# Stepwise mutation of a minibinder against an ArsR family regulator

The target is an ArsR family transcriptional regulator from Thermodesulfobacteriota.

Target sequence: MENAATLFKALAEPIRLRILALLKDGELCVCDLTETLALPQSTVSRHLAVLRTAGWIRGRKGGSWTYYSLAREPGAAGAALLDPLLGLLAATPEAARDREALAERLRAKEDGRCA

Starting binder sequence: DKEAFKYLIKIFKYFLSEPERENMSKEEIKKRLIQLLNAFLDQEGLSKEEKEEAISMFKKALKL

Backbone model:
Amino acid sequence: MENAATLFKALAEPIRLRILALLKDGELCVCDLTETLALPQSTVSRHLAVLRTAGWIRGRKGGSWTYYSLAREPGAAGAALLDPLLGLLAATPEAARDREALAERLRAKEDGRCA
Amino acid sequence: DKEAFKYLIKIFKYFLSEPERENMSKEEIKKRLIQLLNAFLDQEGLSKEEKEEAISMFKKALKL
């Protein structure tokens, strides 16, 4: 079992905290995250892998794309911590900017496809 | 366990060091940070006394 150090080590990076905040209202594909964060896909994918391994998020395949969501199921290492954590993240200035950028990205996607 | 505490302290310092939290007071941030700690300690199955000791140590380390 992953120890608690791995769980919190995954949170010791502002980019990963921003990713968690962006997933608050549902799943997103990697393209949604890269466009919203304005970061290279390889960078975002590396951070997603850290969060997934630590137990904060899960991925599923939807056609040719991977979709990520917060790991809320019983037994997920961070599930009980998500609500307090998301409350803290909502208070950050970047959360408002990121939320706005995400909304613009999602409106620009006419068919809801990842790319 | 001890290493987890170090990372948790780093996270809390990050949230407490932000000067531009216009929509949430520093006291509200502290409250939410304690809620996060309590949720973690509950998940770990600590006794009431063990949780209070951990919270006291945590507050001392962060000068709360």
């Amino acid at each position: 079992m992953e120890n608690a150090a791995t769980l919190f080590k995954a949170l010791a990076e502002p980019i990963r905290l921003r990713i968690l905040a962006l997933l608050k209202d549902g799943e997103l594909c990697v393209c949604d995250l890269t466009e919203t964060l304005a970061l290279p896909q390889s960078t975002v994918s590396r951070h997603l892998a850290v969060l997934r391994t630590a137990g904060w998020i899960r991925g599923r395949k939807g056609g040719s794309w991977t979709y990520y969501s917060l790991a809320r199921e019983p037994g997920a290492a961070g599930a009980a911590l998500l609500d307090p954590l998301l409350g803290l993240l909502a208070a950050t200035p970047e959360a408002a900017r990121d939320r706005e950028a995400l909304a613009e990205r999602l409106r620009a996607k006419e068919d809801g496809r990842c790319a | 366990d001890k290493e987890a505490f170090k990372y948790l302290i780093k996270i809390f310092k990050y949230f407490l060091s932000e000067p531009e939290r216009e929509n949430m007071s520093k006291e509200e941030i502290k409250k939410r940070l304690i809620q996060l700690l309590n949720a973690f300690l509950d998940q770990e199955g600590l006794s009431k006394e063990e949780k209070e000791e951990a919270i006291s140590m945590f507050k001392k380390a962060l000068k709360l």

All structures and binding effects described here are computed predictions, not measurements.

## 1. Positions 1, 19 and 22

The binder mutations D to S at position 1, P to L at position 19 and E to A at position 22 are together predicted to boost binding greatly. None of the old residues has a stable target contact. Now L19 rests against target A91 and T92, A22 meets target P93, and S1 grazes target A5. The added nonpolar contact on binder helix 1 probably helps, although no mutation is isolated. This variant becomes the parent sequence.

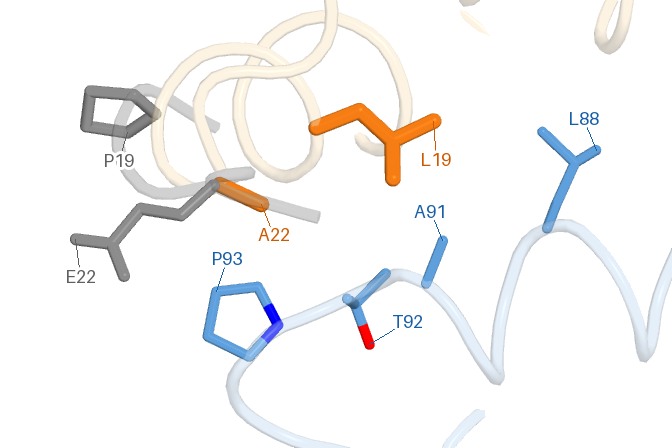
P to L at position 19 and E to A at position 22 (old side chains gray, new orange), with target L88, A91, T92 and P93 (blue) and the old binder superposed on the new pose. Throughout, dashed lines are the polar contacts of just the one model drawn; the description keeps to bonds found in a majority of the models.

## 2. Positions 4, 7 and 19

With A to I at position 4, Y to I at position 7 and L to A at position 19, the modelled interface deteriorates sharply. Binder I4 adds target M1 and I7 keeps target F8 and K9, but A19 no longer reaches target A91 or T92. Losing the leucine is a plausible, though not isolated, cause. The parent sequence stays.

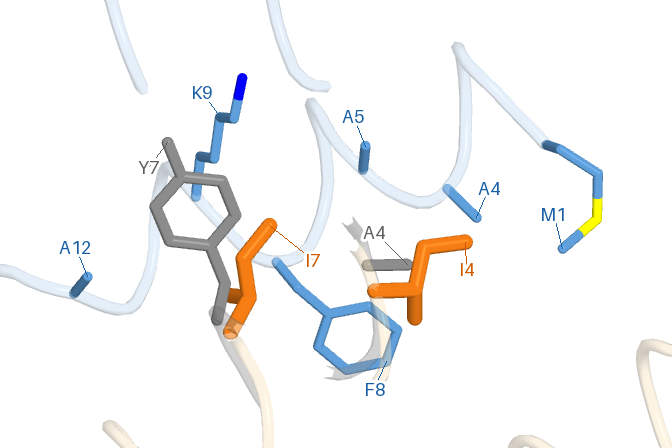
A to I at position 4 and Y to I at position 7, near target M1, A4, F8 and K9.

## 3. Positions 15, 32 and 36

Combining F to I at position 15, R to K at position 32 and L to E at position 36 is expected to hurt. Binder I15 loses target L85 and T92, K32 lacks arginine's hydrogen bond to the target G87 backbone, and E36 puts a charge against nonpolar target P84 and L88. Any of these could contribute, and none is kept.

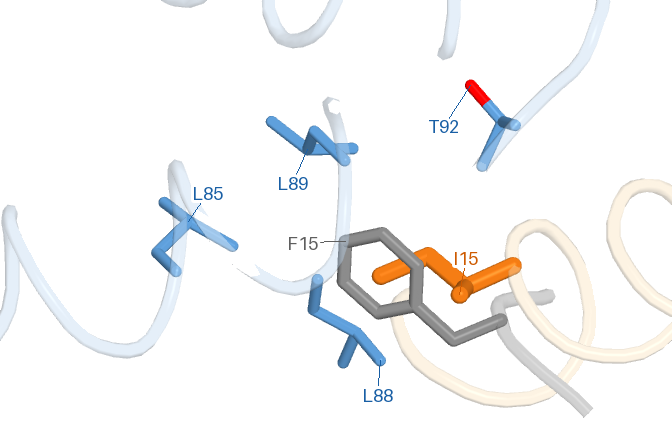
F to I at position 15, with target L85, L88, L89 and T92.

## 4. Position 4

For A to V at position 4, the predicted effect is positive. Valine keeps target A4 and A5 and also reaches target F8, so its extra methyl groups probably fill space beside that ring. The mutation enters the parent sequence.

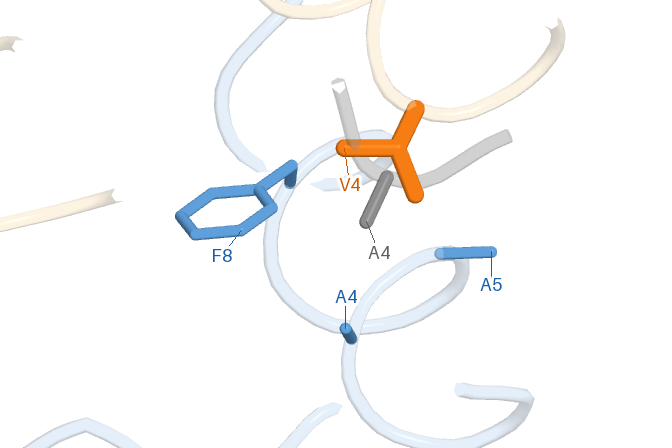
A to V at position 4, beside target A4, A5 and F8.

## 5. Position 43

Q to M at position 43 leaves predicted binding about the same. Methionine stays against target L81 and trades a hydrogen bond to the target A77 backbone for contact with target L7. The exchange appears even, and glutamine is retained.

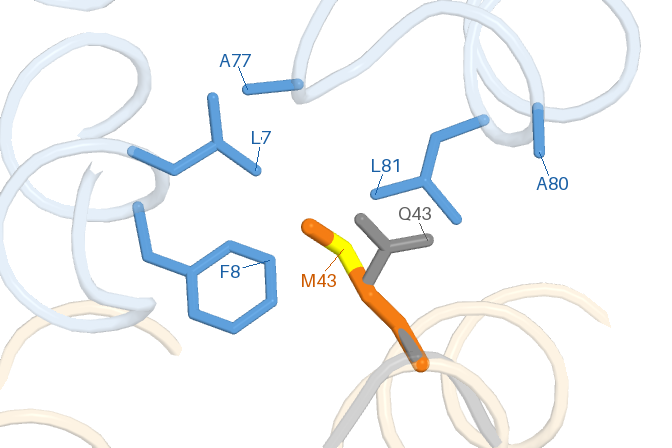
Q to M at position 43, with target L7, A77 and L81.

## 6. Position 15

F to K at position 15 is predicted to diminish binding severely and is discarded. The variant cannot be placed reliably on the target. The parent's phenylalanine lies among target L85, L88, L89 and T92, a largely hydrophobic patch where burying a charge would probably be costly.

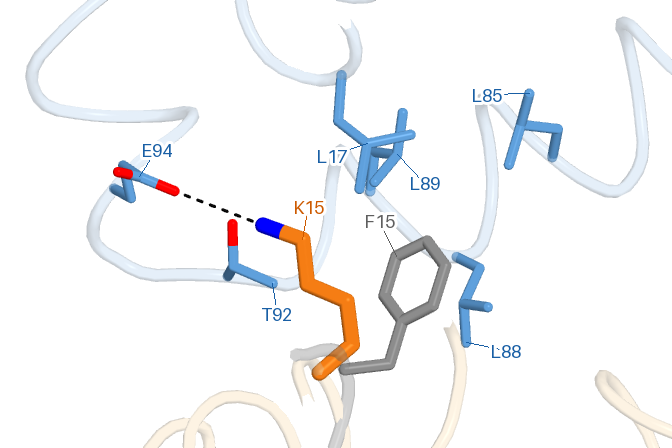
F to K at position 15, near target L85, L88, L89 and T92.

## 7. Position 22

The predicted effect of A to Y at position 22 is strongly negative. No trustworthy pose emerges, so new contacts cannot explain it. Alanine, which is kept, sits against target P93, perhaps with too little room for a ring.

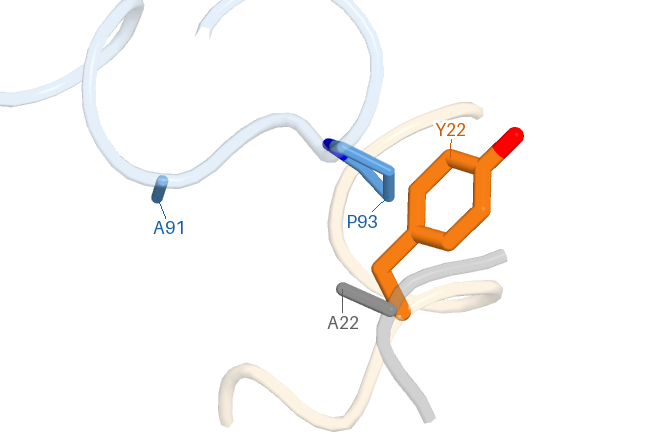
A to Y at position 22, beside target A91 and P93.

## 8. Position 11

I to N at position 11 is expected to hurt considerably and is not adopted. Isoleucine packs against target F8, L11 and A12. Asparagine keeps only the L11 packing and hydrogen bonds to the target F8 backbone, which apparently does not repay the lost hydrophobic contact.

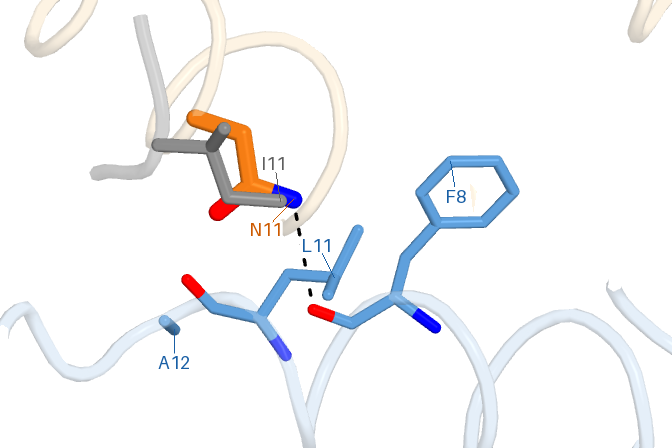
I to N at position 11, with target F8, L11 and A12.

## 9. Position 40

After F to Q at position 40, the modelled interface deteriorates greatly. Phenylalanine spans target F8 and L81, whereas glutamine meets target A4 and F8, and binder Q43 loses its hydrogen bond. A polar amide seems poorly suited to this nonpolar surface, and the parent sequence stands.

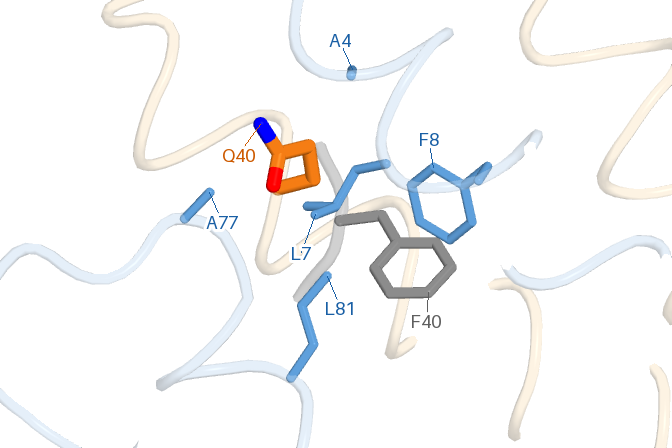
F to Q at position 40, near target A4, F8 and L81, with the old binder superposed on the new pose.

## 10. Position 19

L to I at position 19 is predicted to diminish binding substantially. Leucine touches target A91, while its isomer finds no lasting partner. The two are similarly hydrophobic, so shape probably matters: isoleucine branches closer to the backbone. Leucine stays.

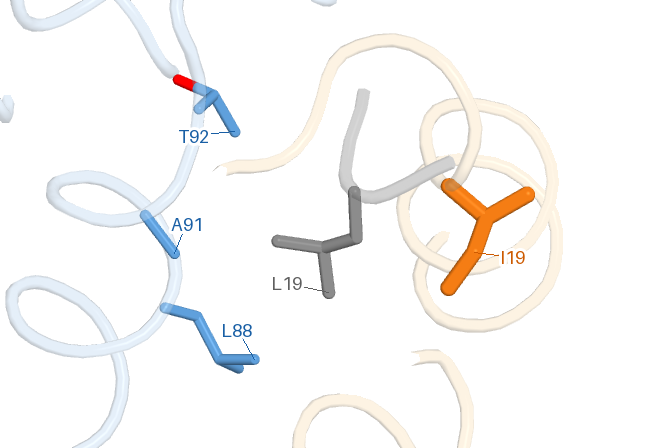
L to I at position 19, beside target L88, A91 and T92.

## 11. Position 14

Y to R at position 14 has a large negative predicted effect and is dropped. Tyrosine lies against target P14 and L17 and hydrogen bonds to target E94. Arginine retains only P14 and, despite its charge, forms no salt bridge with E94. The ring and hydroxyl appear to fit this mixed surface better.

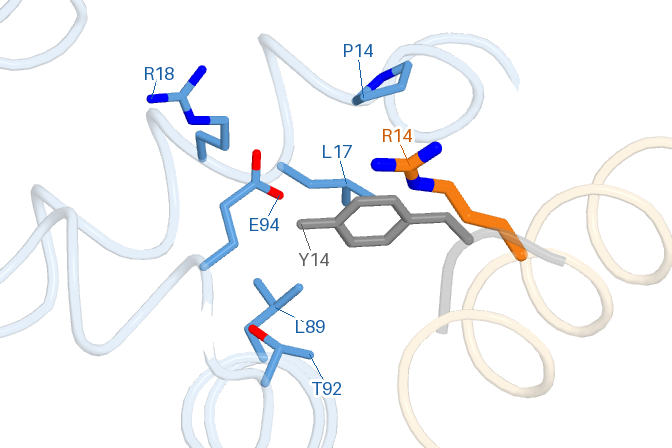
Y to R at position 14, with target P14, L17, R18 and E94.

## 12. Positions 8, 34 and 35

This step makes L to I at position 8, I to L at position 34 and Q to K at position 35, and the predicted effect is neutral. Binder I8 still meets target F8, L34 has no stable target contact, and K35 gains target P84. Gains and losses elsewhere may offset each other. The parent sequence is unchanged.

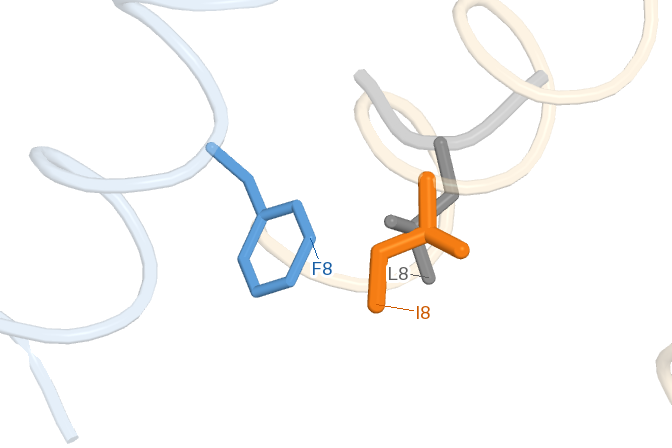
L to I at position 8, beside target F8.

## 13. Positions 10, 18 and 36

Together, K to M at position 10, E to D at position 18 and L to P at position 36 are expected to hurt badly. No dependable pose results. Proline may disrupt binder helix 2 where leucine covers target P84, L85 and L88, but binder K10 and E18 also contact the target, so the cause is unresolved. All are discarded.

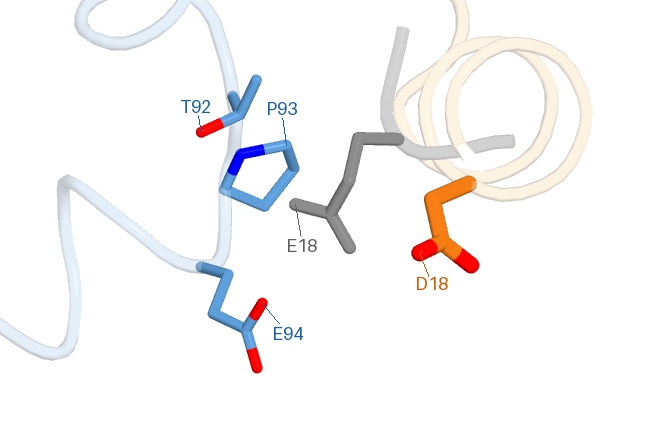
E to D at position 18, near target T92, P93 and E94, with the variant superposed on the earlier pose.

## 14. Positions 15, 36 and 40

With F to Y at position 15, L to V at position 36 and F to Y at position 40, the modelled interface deteriorates markedly. Binder Y15 gains target L17, but both Y15 and V36 lose target L85, and Y40 loses target L81. Added hydroxyls and a shorter side chain may jointly loosen the hydrophobic packing. The parent sequence remains.

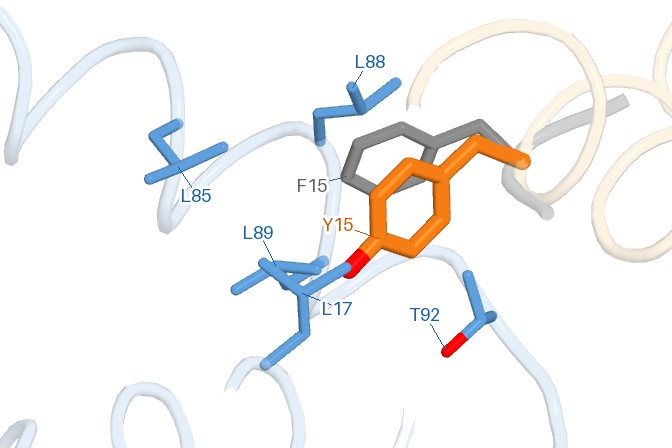
F to Y at position 15, with target L17, L85, L88 and L89.

## 15. Position 14

Y to T at position 14 is predicted to diminish binding greatly, so tyrosine stays. The variant's placement is uncertain. Threonine is probably too short to span target P14, L17 and E94 as tyrosine does.

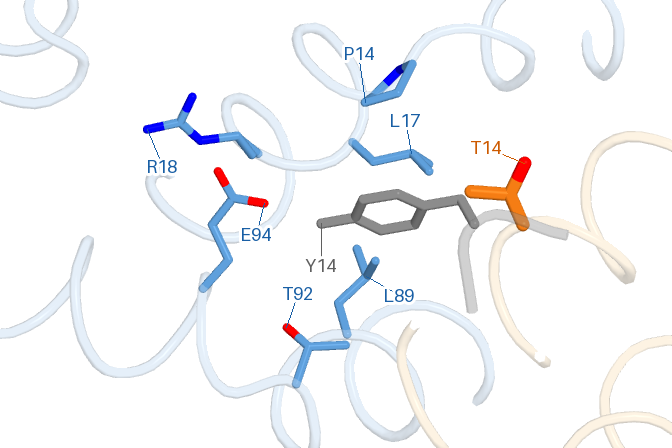
Y to T at position 14, near target P14, L17 and E94.

## 16. Positions 11, 32 and 58

I to V at position 11, R to K at position 32 and F to V at position 58 make little difference to predicted binding. Binder V11 loses target F8 but holds target L11 and A12, and V58 has no stable target contact. Binder K32 gives up the hydrogen bond to target G87, suggesting that this bond is dispensable. None is carried forward.

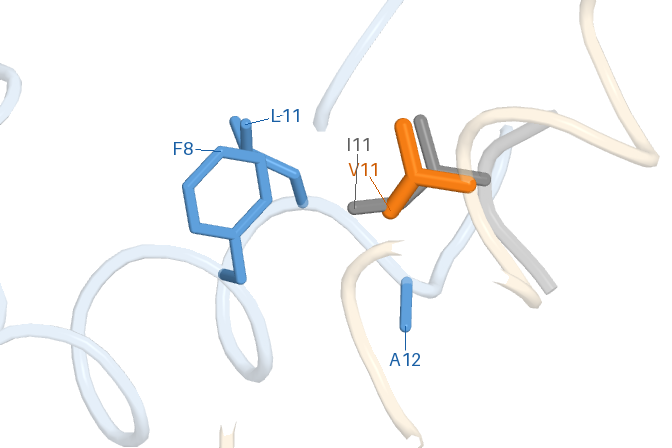
I to V at position 11, beside target F8, L11 and A12.

## 17. Position 40

F to L at position 40 is expected neither to help nor to hurt. Leucine preserves the contacts with target F8 and L81. Set against glutamine in step 9, this suggests a need for hydrophobic bulk rather than aromaticity. The parent sequence keeps phenylalanine.

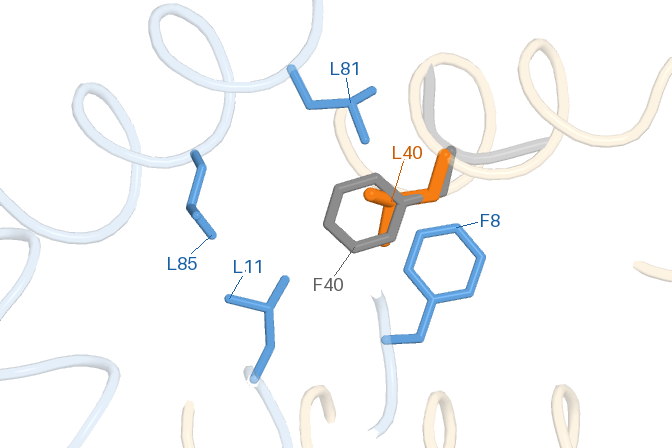
F to L at position 40, with target F8, L11, L81 and L85.

## 18. Position 22

For A to W at position 22, the predicted effect is strongly negative. Tryptophan still meets target P93, but binder Y14 loses its hydrogen bond to target E94 and binder F15 loses target T92. A bulky ring may unsettle neighbouring contacts, consistent with step 7. Alanine is retained.

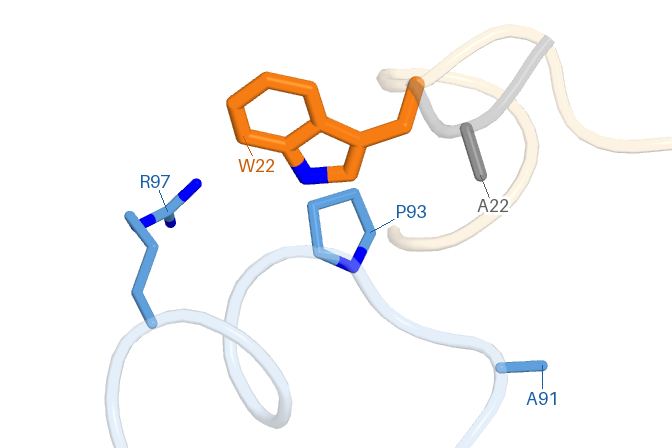
A to W at position 22, near target A91, P93 and R97.

## 19. Positions 4, 14 and 18

After V to Y at position 4, Y to H at position 14 and E to Y at position 18, the modelled interface deteriorates severely. The binder shifts: its Y4 contacts target M1 instead of A4, A5 and F8, and its H14 only brushes target A12. Binder Y18 takes over target P14 and L17, apparently without compensating for the rearrangement. The individual effects cannot be separated, and the variant is dropped.

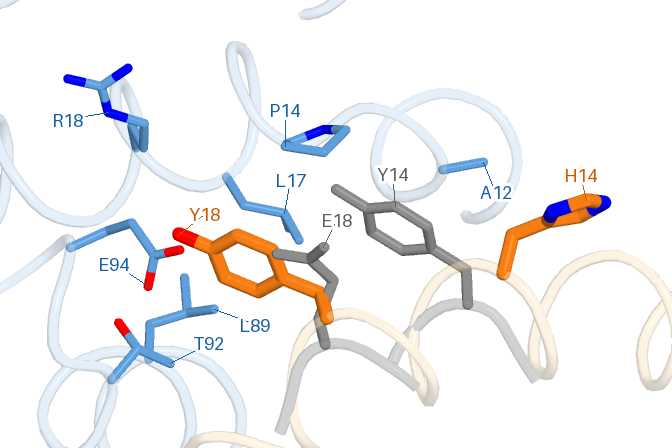
E to Y at position 18 and Y to H at position 14, near target A12, P14, L17 and E94, with the old binder superposed on the new pose.

## The final design and what the predictions favor

The best design comes from step 4 and is predicted to bind far better than the start. It carries S1, V4, L19 and A22.

Final sequence: SKEVFKYLIKIFKYFLSELERANMSKEEIKKRLIQLLNAFLDQEGLSKEEKEEAISMFKKALKL

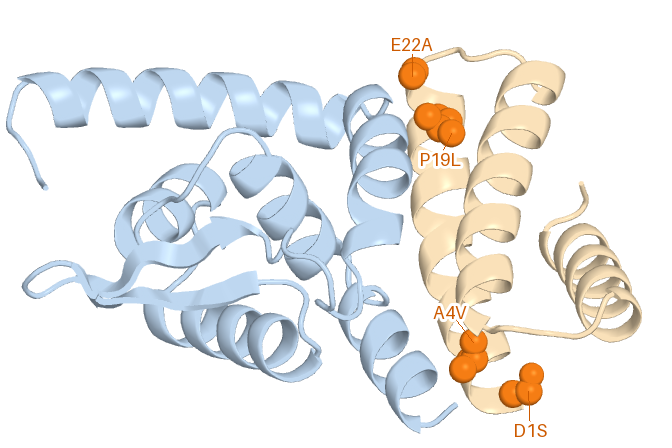
The final complex, with the target pale blue, the binder pale orange and side chains that differ from the start as orange spheres.

The predictions favor a mostly hydrophobic face built from binder helices 1 and 2. Around target F8, they prefer valine over alanine at binder position 4, isoleucine or valine at 11, and phenylalanine or leucine at 40. Binder F15 and L36 cover the patch around target L85 and L88, although position 36 is never varied alone. Binder position 14 is best served by tyrosine, which combines packing with a hydrogen bond to target E94. Near target A91 and P93, the favored binder residues are leucine at 19 and a small alanine at 22.

The hydrogen bonds from binder R32 and Q43 appear replaceable. The predictions argue against a charge at binder position 15, polar amides at 11 or 40, arginine or threonine at 14, isoleucine at 19, and large aromatic rings at 22.